The target was the probable 3-mercaptopyruvate sulfurtransferase (tum1) of Schizosaccharomyces pombe.

Target sequence: MFSVGKKISFILPIKGVLQKLKDNAQKTVLLDATWYLPTDTKNGKKEYLESRLPGAQYFDIDEAKDHKNPLPHMLPPADEFASYVGKLGIDRNTNVIIYDRKGFFSSPRVFWTFKVFGHEHVFLFPNAFNAWKTEGLELETGEPRTPKPVVYEGAKLNKDLVASFDDIVKVIESPDAAGVHIVDARAHERFLGNVPESRPGLASGHIPTSINIPFTETTAAGITAPKPEEDLEKVFSSHGLTDKSVPIITSCGSGVTASVLFAALKECGFKDVRVYDESWSGYGKRANEDSSLLATGP

Starting minibinder sequence: DQTEVEVYIIMALWIFYLAAEWLFEGLYDRALQMINLALKYAHRAHELSKKYGHTDLAEAAKRLIEAIEKLLQAIELAMQGDPEKAQRYIEKALELAQRADEIVEKS

All structures and binding effects described here were predicted by computation, not measured.

The first candidate carried R30H, and with it in the sequence, predicted affinity was essentially unchanged. On the binder's second helix, Arg30 had rested against the target's Gly142. Histidine instead hydrogen-bonded to the backbone of target Glu143 and leaned on Arg145, while contacts along the binder's first helix shifted. The gains and losses apparently balanced, and the starting design remained the template, the best design so far and the basis for the next mutation.

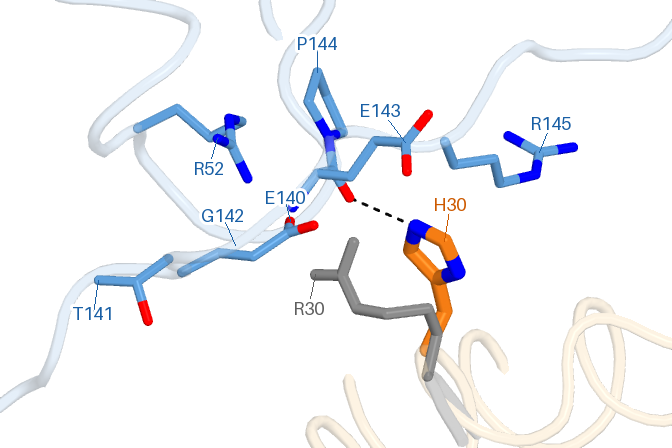
R30H near target residues including Gly142, Glu143 and Arg145, with the old side chain in gray, the new one in orange and the target's residues in blue. Here and below, any dashes link polar atoms that lie close in one sampled model; the text counts only contacts that most of the models share.

The W14L variant seemed, in the model, to bind far less strongly than the template. Trp14, on the binder's first helix, had lain against the target's Leu21 and Thr28 and hydrogen-bonded to the backbone of Pro54. With leucine there, the binder could not be placed reliably on the target. Leucine has neither the broad ring nor its NH donor, and either loss could have mattered. Tryptophan stayed.

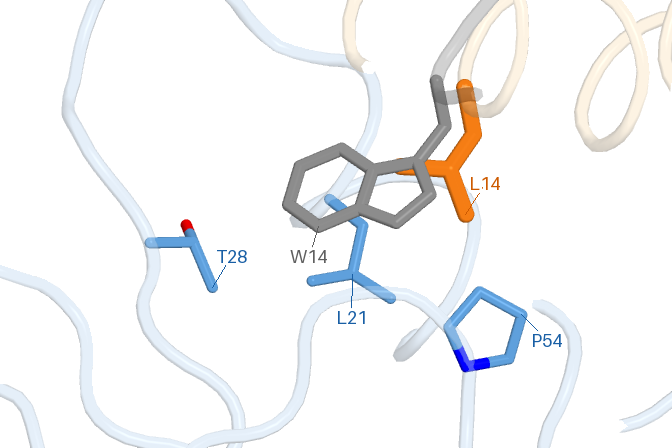
W14L with target Leu21, Thr28 and Pro54.

The L27K variant was predicted to bind the target far better, and it became the template. Position 27 sat in a binder loop, where neither leucine nor lysine made a lasting contact with the target, so the contacts in this comparison did not explain the gain. One possibility is that a charged side chain suited the loop better than a greasy one.

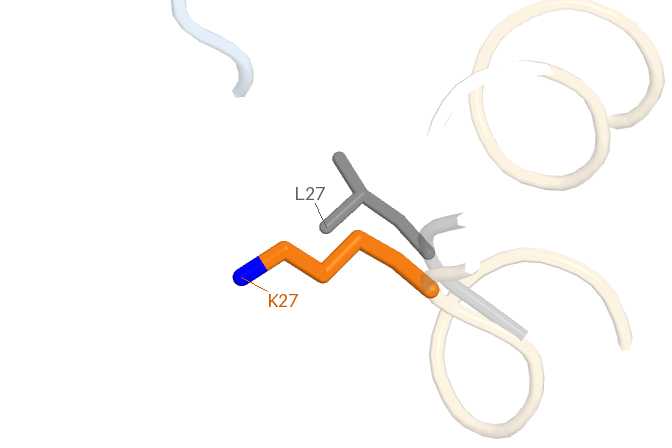
L27K, with no target residue near enough to be drawn.

Against the target, the modelled V104M form performed on a par with the template. On the binder's fourth helix, valine and methionine both touched the target's Lys22 and hydrogen-bonded to it through their backbone, a bond that needs no particular side chain. New contacts between the binder's N-terminus and target Lys15 brought no evident benefit, and Val104 was retained.

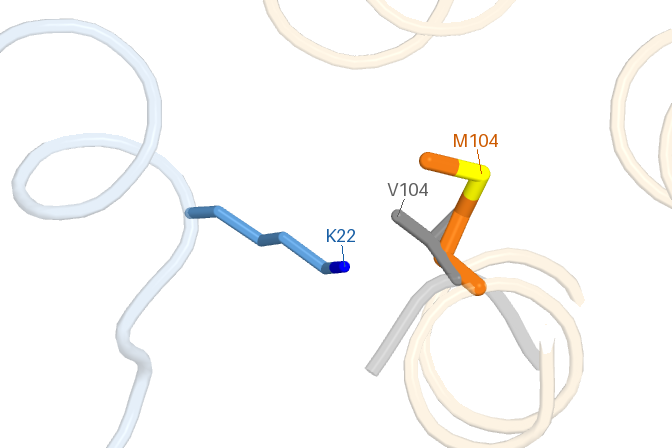
V104M beside target Lys22.

The predicted grip of the Y8V variant loosened sharply. Tyr8, on the binder's first helix, had pressed against the target's Leu137, whereas valine kept no consistent contact. The neighbouring binder residue Val7 also left target Leu18 and Leu137 for Lys15. Valine was probably too short to cover this hydrophobic surface, and a new salt bridge from binder Glu6 to target Lys15 did not compensate. The mutation was dropped.

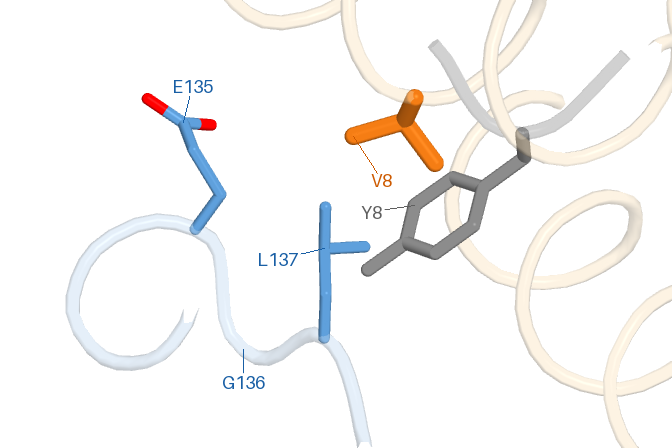
Y8V with target Glu135, Gly136 and Leu137.

Making E25D would probably improve binding, according to the prediction, and this candidate became the template. At the end of the binder's first helix, glutamate and aspartate each formed a salt bridge with the target's Arg145. Aspartate is one carbon shorter and may have given up less flexibility to make that pair, though the contacts alone showed no reason for the difference.

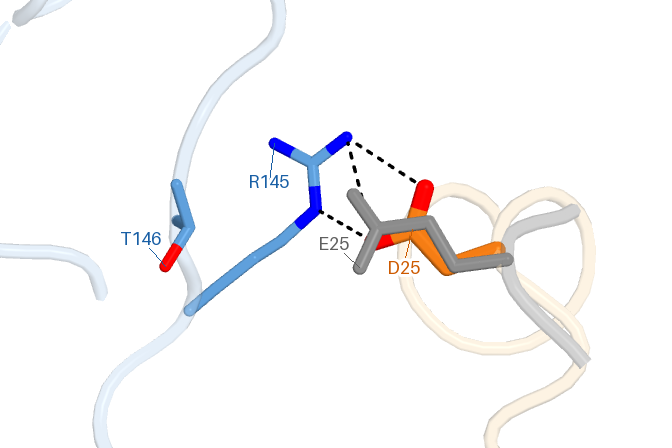
E25D with target Arg145 and Thr146.

Once W22I and Y41H were both in the sequence, computed affinity stayed about level. On the binder's first helix, Trp22 had covered target Pro144 and Arg145, while isoleucine reached only the arginine. On the second helix, His41 preserved the tyrosine's hydrogen bond to the backbone of target Glu138, but rested on that residue instead of Leu137. Elsewhere, binder Tyr8 gained a hydrogen bond to target Gly136, and binder Asp25 lost its salt bridge. The effects of the two mutations could not be separated, and neither was kept.

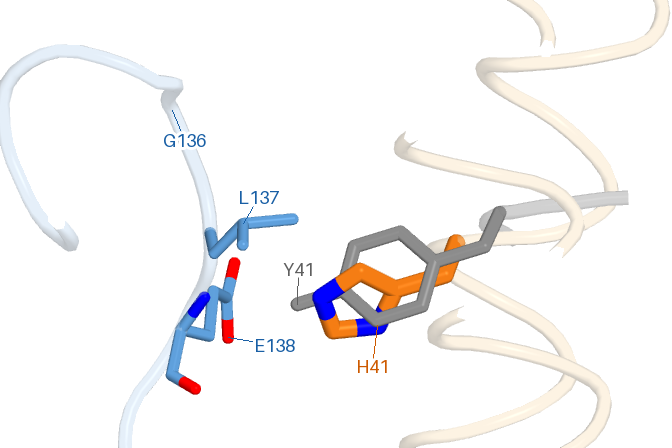
Y41H with target Gly136, Leu137 and Glu138.

The candidate combining L37H and D101H appeared in the prediction to bind about as strongly as the template. Leu37, on the binder's second helix, had sat against target Glu138. Histidine only grazed that residue and Leu139, and the salt bridge from binder Lys40 to Glu138 disappeared. On the fourth helix, His101 exchanged the aspartate's hydrogen bond to target Asn24 for one to the backbone of Lys22, while still touching Asn24. These changes may have cancelled or each been small, and the template stood.

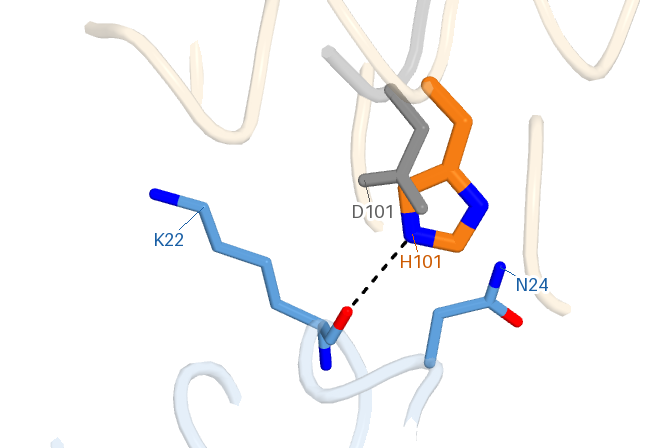
D101H with target Lys22 and Asn24.

The variant with V7K, W22Y and F24E, all on the binder's first helix, was computed to bind the target about as well as the template. Lys7 preserved the valine's contacts with target Leu18 and Leu137, plausibly through its hydrocarbon stem, and added a salt bridge and a hydrogen bond to Glu135. Tyr22 gave up target Pro144 but stayed against Arg145, hydrogen-bonding to its backbone and to Glu140. Position 24 had no stable contact before or after. The extra polar bonds yielded no net gain, perhaps because such groups must shed water to pair up, and the set was not carried forward.

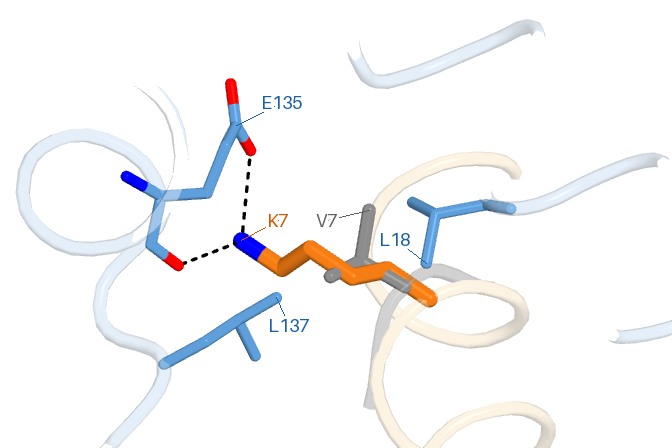
V7K with target Leu18, Glu135 and Leu137.

Against the target, the I15V form was predicted to perform better than the template, and it took over that role. Ile15, in the middle of the binder's first helix, had pressed on the target's Pro54, which the smaller valine merely brushed. Less contact is no obvious explanation for a gain, but trimming a methyl group may have eased crowding and let the helix settle.

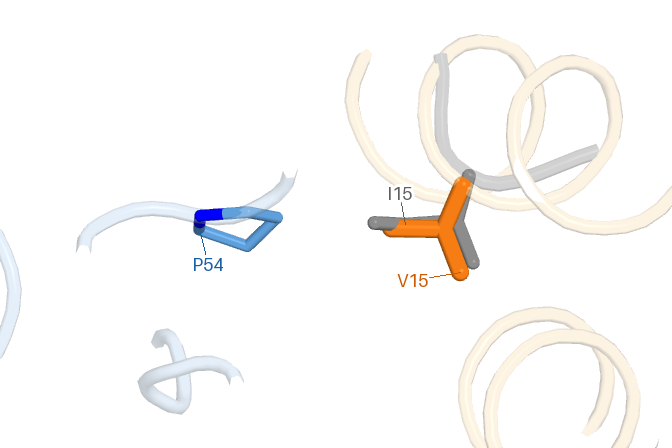
I15V beside target Pro54.

The modelled grip of the Q2V variant neither tightened nor loosened appreciably. Gln2, in the binder's N-terminal loop, had no persistent contact with the target, and valine only skimmed the target's Lys15, Leu18 and Gln19. Among other shifts, binder Glu6 gained a salt bridge to target Lys22, while binder Arg30 lost one to target Glu140. So light a touch from valine probably added little, and the template kept glutamine.

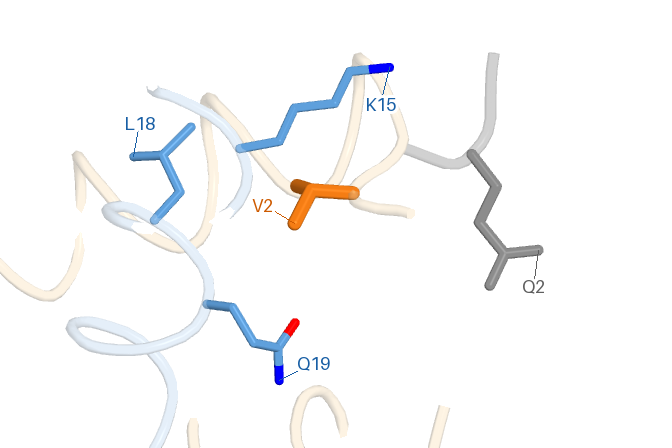
Q2V with target Lys15, Leu18 and Gln19, with the old binder laid onto the new pose.

Making M11K was expected to compromise binding severely. Met11, on the binder's first helix, had nestled among the target's Leu18, Trp132 and Leu137, and with lysine no dependable bound arrangement emerged. The two side chains are similar in length, so the likely trouble was burying a charge among hydrophobic residues. Methionine stayed.

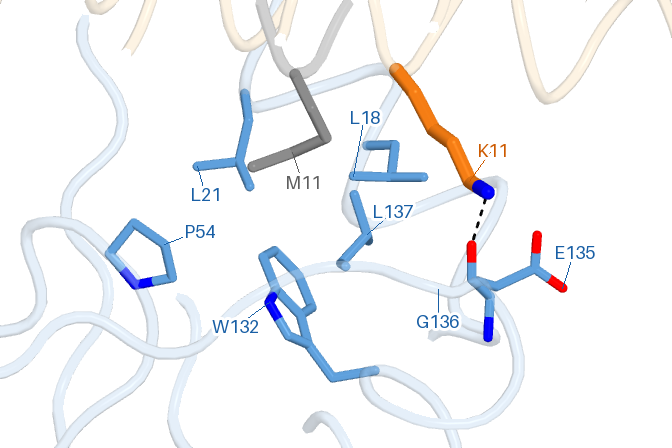
M11K among target residues including Leu18, Trp132 and Leu137.

With E21Y in the sequence, predicted affinity was far lower. Glu21, on the binder's first helix, had lain along the target's Arg145 and formed a salt bridge with it. Tyrosine still touched the arginine and hydrogen-bonded to the backbone of target Thr146, but offered no negative charge, and binder Asp25 lost its own bridge to Arg145. The W22I and Y41H candidate had tolerated losing the Asp25 bridge, which suggests that the Glu21 bridge, or the loss of both together, mattered more. Glutamate was retained.

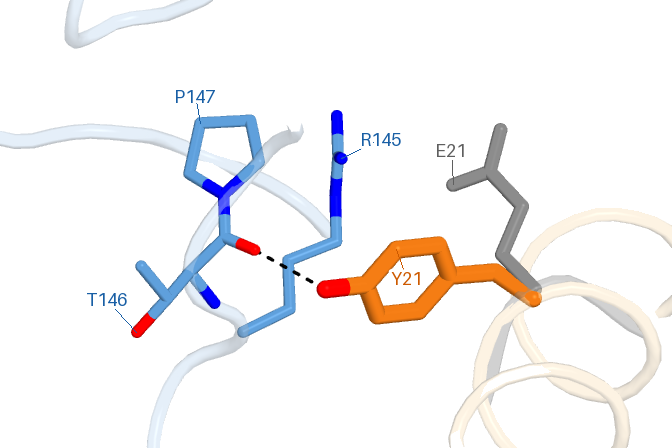
E21Y with target Arg145, Thr146 and Pro147.

The Q2L variant seemed, by prediction, to bind slightly more strongly than the template, and it was kept. Where glutamine had found no regular partner, Leu2 in the binder's N-terminal loop settled against the target's Lys15, Leu18 and Gln19, and its backbone hydrogen-bonded to Lys15. Leucine reaches farther than valine, which may be why it engaged a surface that Q2V had only skimmed. Binder Thr3 lost contact with target Lys15 and binder Tyr8 lost a hydrogen bond to target Glu135, possibly limiting the gain.

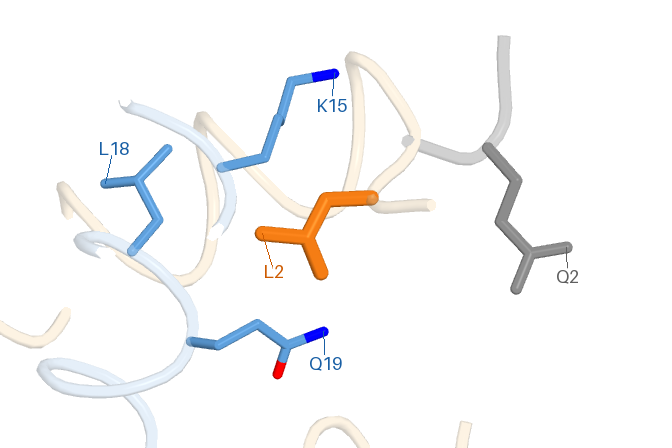
Q2L with target Lys15, Leu18 and Gln19, with the old binder laid onto the new pose.

The best design overall carried Q2L, I15V, E25D and L27K. It was predicted to bind far better than the starting design, with a confidently modelled interface.

Final sequence: DLTEVEVYIIMALWVFYLAAEWLFDGKYDRALQMINLALKYAHRAHELSKKYGHTDLAEAAKRLIEAIEKLLQAIELAMQGDPEKAQRYIEKALELAQRADEIVEKS

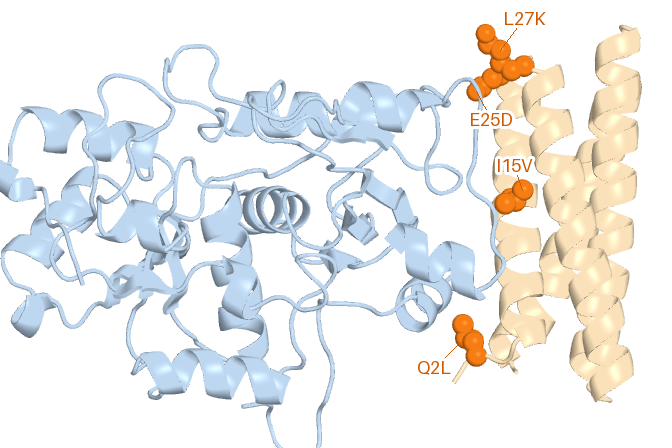
The whole final complex, with the target in pale blue, the binder in pale orange and the side chains that differ from the start as orange spheres.

The predictions favored a binder anchored by its first helix. Its key hydrophobic positions were Tyr8, large enough to reach target Leu137; Met11, uncharged among target Leu18, Trp132 and Leu137; and Trp14, a broad ring against target Leu21 and Thr28 with a hydrogen bond to Pro54. Farther along, they favored acids facing target Arg145, with glutamate at binder position 21 and the shorter aspartate at 25.

Around that core, they preferred a small valine at binder position 15, leucine by a slight margin at 2, and lysine by a wide one at 27, which in the final model formed a salt bridge with target Glu143. Binder positions 7, 22, 24, 30, 37, 41, 101 and 104 tolerated the mutations tried, although most were changed only in combination. The predictions argued against shrinking the aromatics at 8 and 14, putting a charge at 11 or giving up the acid at 21.